Reading a nanobody interface on an HNH nuclease domain

The nanobody covers a patch of loops and helices on an HNH nuclease domain-containing protein from the Sinorhizobium/Ensifer group, a surface that mixes hydrophobic side chains with polar and charged ones. Every complex here is a computer model, and every binding outcome is predicted rather than measured.

Target: MRHYNGRCVVSNFAVAEVLEAAHIVPFSEDTQLRDDPRNGLLLRRDLHSLFDALMLSIHHKTGQLHVAPVLDNSPYSKLKGKVIRHFADRQLLKTHFQVFANKWSMEL

Starting nanobody: QVQLVESGGGLVQAGGSLRLSCGASGTIDLVIRMGWYRQASGKQRELVASINVLRRPDYADSVKGRFTISRDNAKNTVYLQMNSLKPEDTAVYYCKAIVINELEEYDYWGQGTQVTVSS

Numbering runs sequentially along each chain, without an antibody scheme. Mutations are always in the binder, and each variant is built on, and compared with, the best design so far.

Should we expect R33V+N52D+R56P+L103K to boost binding? R33 and R56 form salt bridges with target D30 and D36, N52 grazes target D30, and L103 packs against target L54 and V99.

Prediction: No, expect a steep decline, with no reliable pose. Removing both salt bridges while pushing lysine into a hydrophobic patch is a plausible cause.

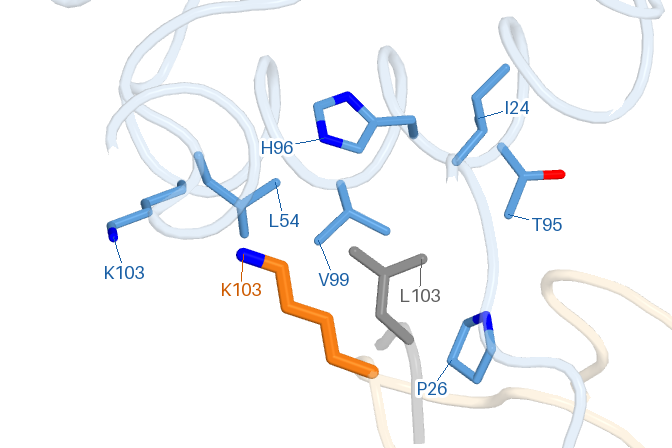
L103K, laid onto the earlier pose near target L54 and V99, with the old side chain gray, the new orange and target residues blue. The close-ups each come from a single predicted structure, whose polar contacts are dashed; the text counts only contacts that most of the models share.

How would you characterise the effect of L30F+N52D+R56W? L30 rests on target V25, Q91 and T95, N52 lies near target D30, and R56 pairs with target D36.

Prediction: Strongly unfavourable, and the model finds no convincing placement. The aromatic rings may be too bulky, and aspartate at 52 could repel target D30.

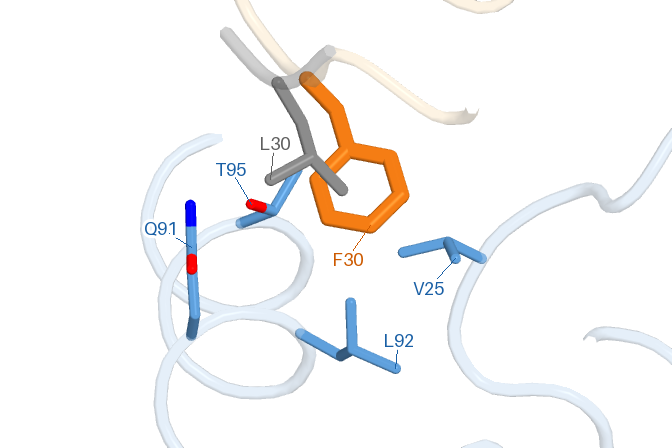
L30F, laid onto the earlier pose beside target V25, Q91 and T95.

Suppose D29A+I32P+L54F+E105T were present: would this be a poorer binder? D29 brushes target T95 and V99, I32 meets target F27 and L33, L54 nestles among target L33, D36, R38, D89 and L92, and E105 hydrogen-bonds to target S28.

Prediction: Yes, far poorer, with no dependable pose. Proline may distort CDR1, and phenylalanine may overfill the leucine's niche.

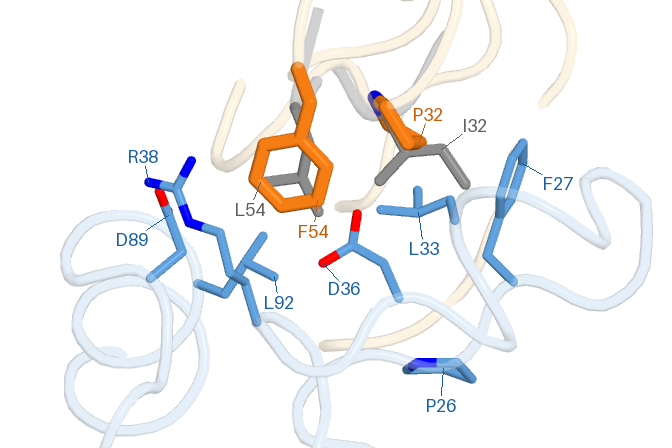
L54F and I32P, with target F27, L33, R38 and L92.

True or false: would P57T+I100L cost some binding? P57 only skims target Q32, while I100 leans on target P26.

Prediction: False; binding improves, and both mutations are carried forward. L100 now packs against target V25, and T57 still only skims Q32. Binder E105 trades its hydrogen bond to the backbone of target S28 for one to that of E29, and binder L30 leaves V25. Leucine's branching may fit better, or losing proline may relax CDR2; the pair cannot be separated.

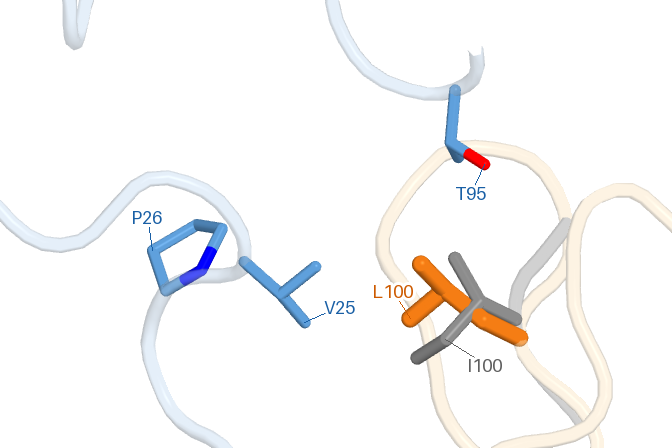
I100L beside target V25, P26 and T95.

What does V53Q+R56N+L103F do to binding? V53 now contacts target L33 and L92, and L103 contacts target V99. R56 packs on target Q32 and bridges to D36, but lies near the like-charged target R38.

Prediction: It enhances binding, and this becomes the best design so far. F103 spreads across target V25, P26, H96 and V99, Q53 meets target Q91, and N56 keeps the Q32 contact. Binder N52 gains a hydrogen bond to target D30, while binder L30 loses Q91. Broader hydrophobic coverage and relief from repulsion may together outweigh the lost salt bridge.

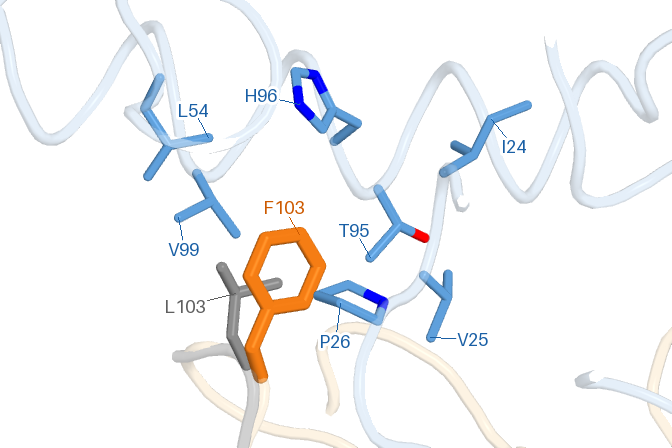
L103F among target V25, P26, H96 and V99.

Should we expect D29R+N52D+L100G+F103W to boost binding? D29 grazes the target helix around V99, N52 bonds to target D30, L100 covers target V25, and F103 fills the adjoining patch.

Prediction: No, expect a large drop and no trustworthy pose. Glycine has no side chain to pack, tryptophan may be oversized, and aspartate again brings acid close to acid.

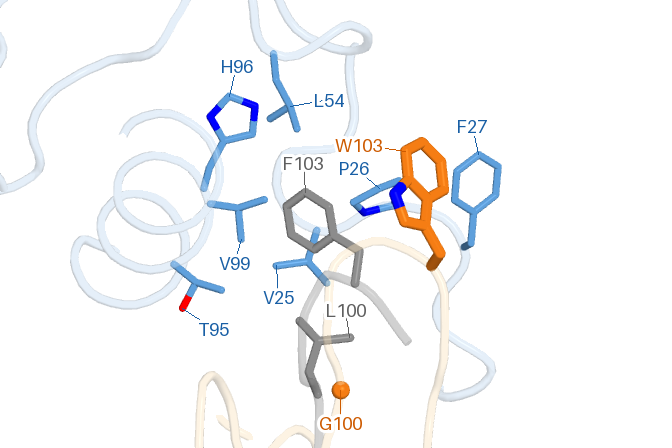
F103W and L100G, laid onto the earlier pose near target V25, P26 and V99.

How would you characterise L54P+T57D? T57 lightly touches target Q32. L54 occupies its niche between target L33 and L92, and its backbone hydrogen-bonds to target R38.

Prediction: Very unfavourable, with no settled placement. Proline probably sacrifices leucine's reach and bends CDR2, although the added acid could also contribute.

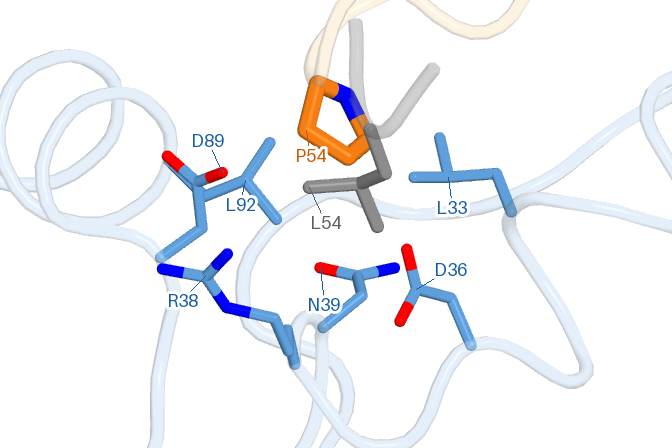
L54P among target L33, D36, R38 and L92.

Suppose Q53R+L54E+T57I+F103S were present: would binding be poorer? Q53 contacts target Q91, T57 skims target Q32, and L54 and F103 fill the hydrophobic sites around target L92 and V99.

Prediction: Yes, much poorer, and the pose is uncertain. Both hydrophobic anchors turn polar, and glutamate at 54 would probably sit uncomfortably near target D36 and D89.

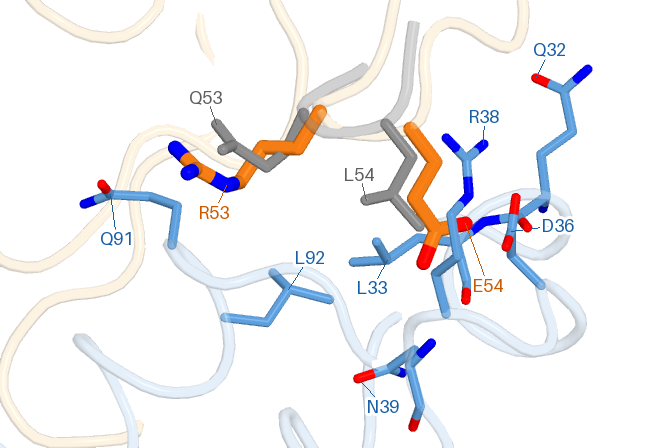
L54E and Q53R, laid onto the earlier pose near target D36, R38 and Q91.

True or false: would L30G+I32S+R33Y+L100M cost binding? L30 grazes target V25 and T95, I32 packs on target D30 and L33, and L100 on target V25. R33 bridges to target D30 and hydrogen-bonds to Q32.

Prediction: True, a great deal is lost, and no reliable pose emerges. CDR1 gives up both hydrophobic bulk and its salt bridge, which may swamp any effect of methionine.

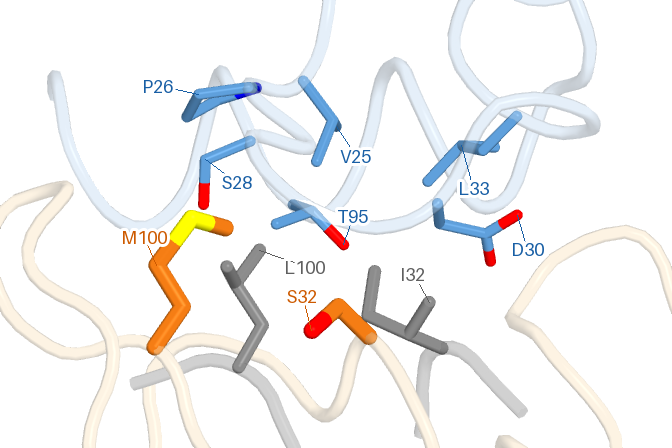
I32S and L100M, with target V25, D30 and L33.

What does I32S+R33K+N52S+E105D do? I32, R33 and N52 all converge on target D30, and E105 hydrogen-bonds to target S28.

Prediction: It severely impairs binding, leaving no credible placement. Lysine and aspartate preserve charge, but every replacement is shorter than the original, so reach and hydrogen-bond geometry may be what is missing.

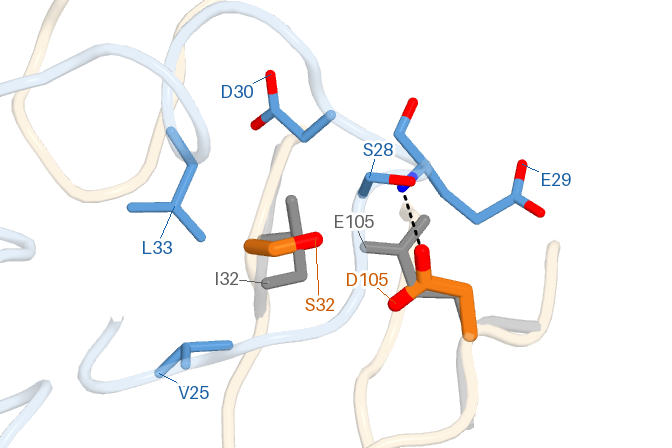
E105D and I32S, with target S28, D30 and L33.

Should we expect D29N+N52W+L100Q+F103E to boost binding? D29 brushes target V99, N52 bonds to target D30, and L100 and F103 share the surface around target V25.

Prediction: No, expect a sharp decline without a dependable pose. Glutamine and glutamate likely pay to shed water against a hydrophobic surface, and tryptophan may crowd position 52.

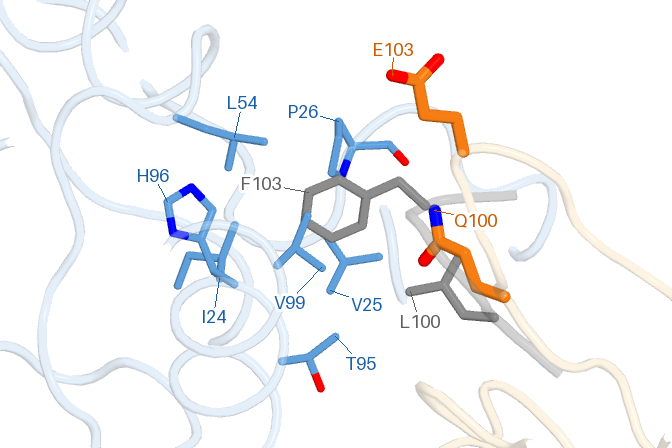
F103E and L100Q, laid onto the earlier pose by target V25, P26 and V99.

How would you characterise N56R+F103M+E105R? N56 rests on target Q32, F103 spans target V25, P26, H96 and V99, and E105 bonds to target S28.

Prediction: Strongly unfavourable. R56 regains the salt bridge to target D36, along with its proximity to R38, and R105 bridges to target E29. Yet M103 packs only on V99, and binder I32 and N52 lose their hold on target D30. The new ion pairs apparently cannot repay the lost packing and hydrogen bonds.

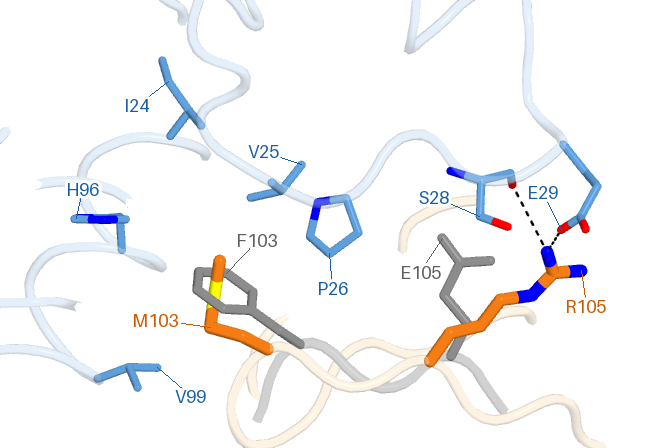
F103M and E105R, with target S28, E29 and V99.

Suppose Q53V+D58R+E102G+F103M were present: would this be a poorer binder? Q53 touches target Q91, D58 has no lasting contact, E102 grazes target V99 and N102, and F103 covers the patch from target V25 to V99.

Prediction: No, a better one, so these mutations are kept. R58 hydrogen-bonds to target T31 and packs on Q32, V53 returns to target L92, and G102 merely brushes V99. M103 now reaches target V25, L54, H96 and V99, so methionine's fit seems to depend on the mutations accompanying it. Removing acidic residues may also help, given the target's acidic loop, though no mutation is tested alone.

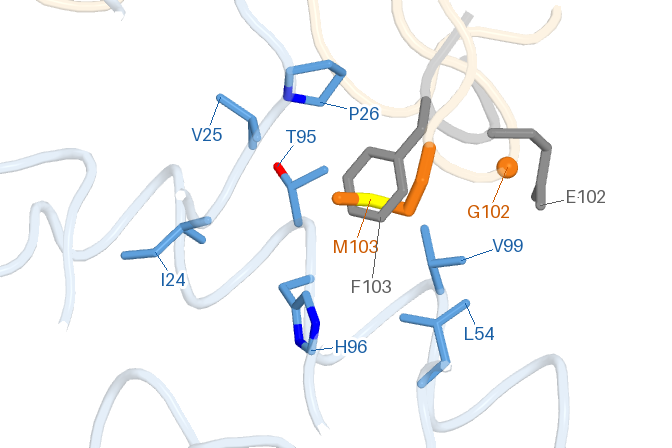
F103M and E102G, with target V25, L54, H96 and V99.

True or false: would L30D+M103V+E105H cost binding? L30 lies against target Q91 and T95, M103 stretches from target V25 to V99, and E105 packs on target P26 and bonds to S28.

Prediction: True, and heavily, with no convincing pose. Valine is probably too short for the patch, while the other mutations put charge at a packing site and may break the S28 bond.

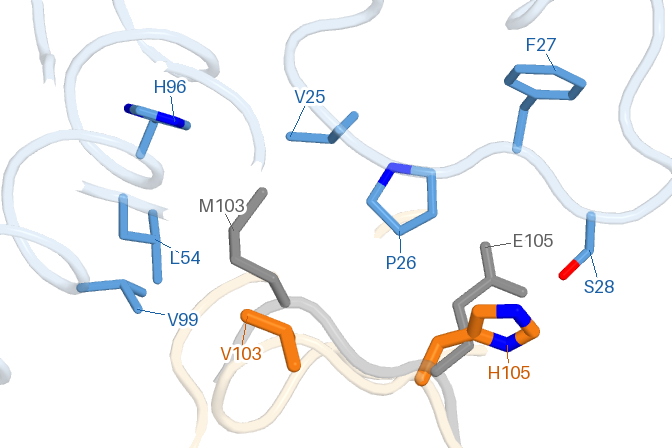
M103V and E105H, laid onto the earlier pose near target P26, S28 and V99.

What does D29Y+N52V+G102I+M103V do? D29 packs on target V99, G102 skims it, M103 covers it and its neighbours, and N52 grazes target D30, Q32 and L33.

Prediction: It greatly impairs binding, and the placement is unresolved. Added bulk at 29 and 102 could crowd V99 while the shortened 103 leaves a gap.

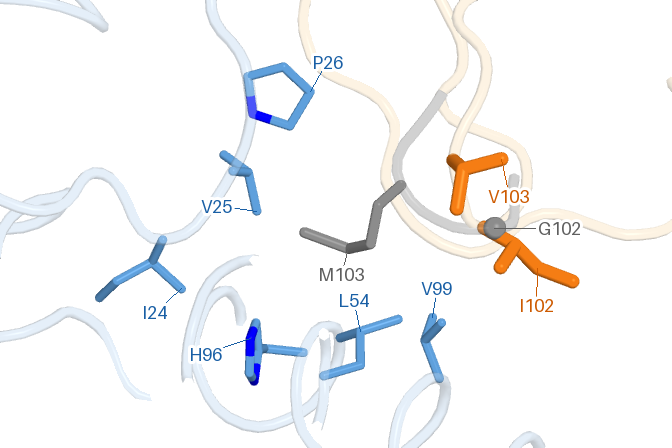
M103V and G102I, laid onto the earlier pose beside target V25, H96 and V99.

Should we expect N52V+N56L to boost binding? N52 lightly touches target D30, Q32 and L33, and N56 packs against target Q32.

Prediction: No, expect a large decline. L56 still packs on Q32 and V52 grazes it, but the unmutated binder R33 abandons target D30 and Q32 for a salt bridge with target E29. The asparagines may help organise a polar network that hydrophobic side chains cannot maintain.

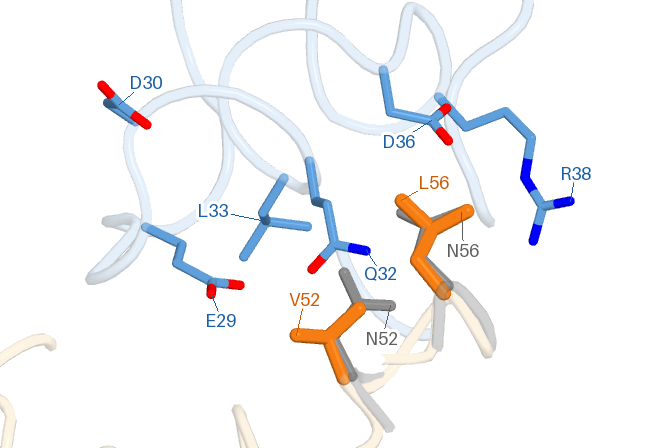
N56L and N52V near target E29, D30 and Q32.

How would you characterise L30F+V53K+R58K+E105F? L30 and V53 contact the target helix bearing Q91, L92 and T95, while R58 and E105 hydrogen-bond to target T31 and S28.

Prediction: Very unfavourable, with no trustworthy pose. Phenylalanine at 105 cannot make the side-chain hydrogen bond, and the changes at 30 and 53 may disturb packing along the helix.

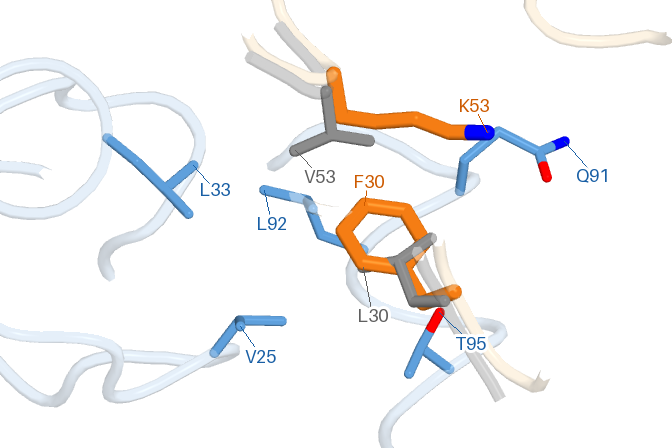
L30F and V53K beside target Q91, L92 and T95.

Suppose N56R+R58N+N101L+G102S were present: would binding be poorer? N56 and R58 both pack on target Q32, R58 also bonds to target T31, N101 has no stable contact, and G102 brushes target V99.

Prediction: Yes, poorer. R56 again bridges to target D36 near R38, N58 bonds to Q32 in place of T31, and neither L101 nor S102 engages the target. Binder L54 and T57 lose their backbone hydrogen bonds to target R38 and Q32, suggesting that CDR2 sits less well.

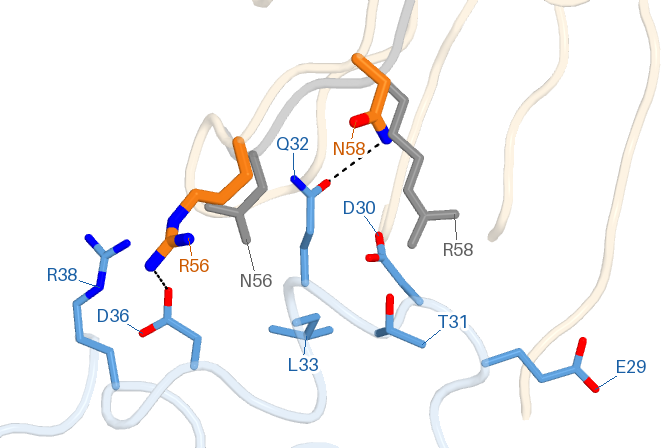
N56R and R58N, with target T31, Q32, D36 and R38.

The best design overall carries R56N+P57T+D58R+I100L+E102G+L103M, with position 53 back at valine. It is predicted to bind far better than the starting nanobody, although its modelled interface is only moderately certain.

Final nanobody: QVQLVESGGGLVQAGGSLRLSCGASGTIDLVIRMGWYRQASGKQRELVASINVLRNTRYADSVKGRFTISRDNAKNTVYLQMNSLKPEDTAVYYCKAIVLNGMEEYDYWGQGTQVTVSS

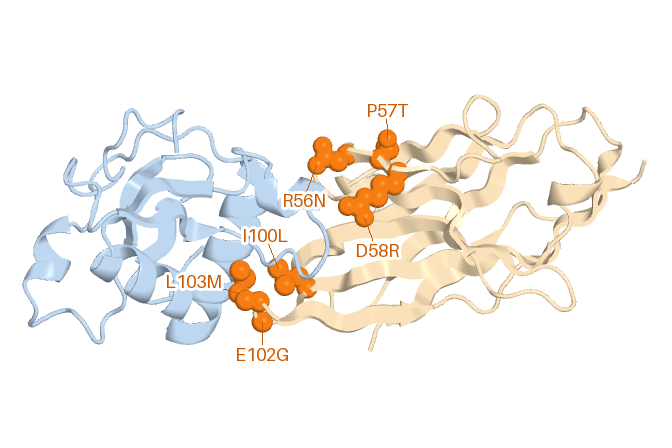
The final complex, with the target pale blue, the binder pale orange and side chains that differ from the start shown as orange spheres.

What, then, does this target want? Mutations always came in groups, so each preference is an inference. The predictions favour hydrophobic anchors of the right size: leucine at binder 54 between target L33 and L92, methionine or phenylalanine at 103 over target V25, H96 and V99, and leucine at 100 against target V25 and P26. Binder L30, I32 and V53 supply the surrounding packing.

Along the target's polar stretch, they favour binder R33 paired with target D30, R58 reaching target T31 and Q32, E105 bonded to target S28, and neutral asparagines at 52 and 56. They argue against shortening or charging the anchors, adding aromatic bulk at 30 or 54, and putting an acid at 52. They also discourage returning to arginine at 56, where the salt bridge to target D36 comes with the like-charged R38 close by.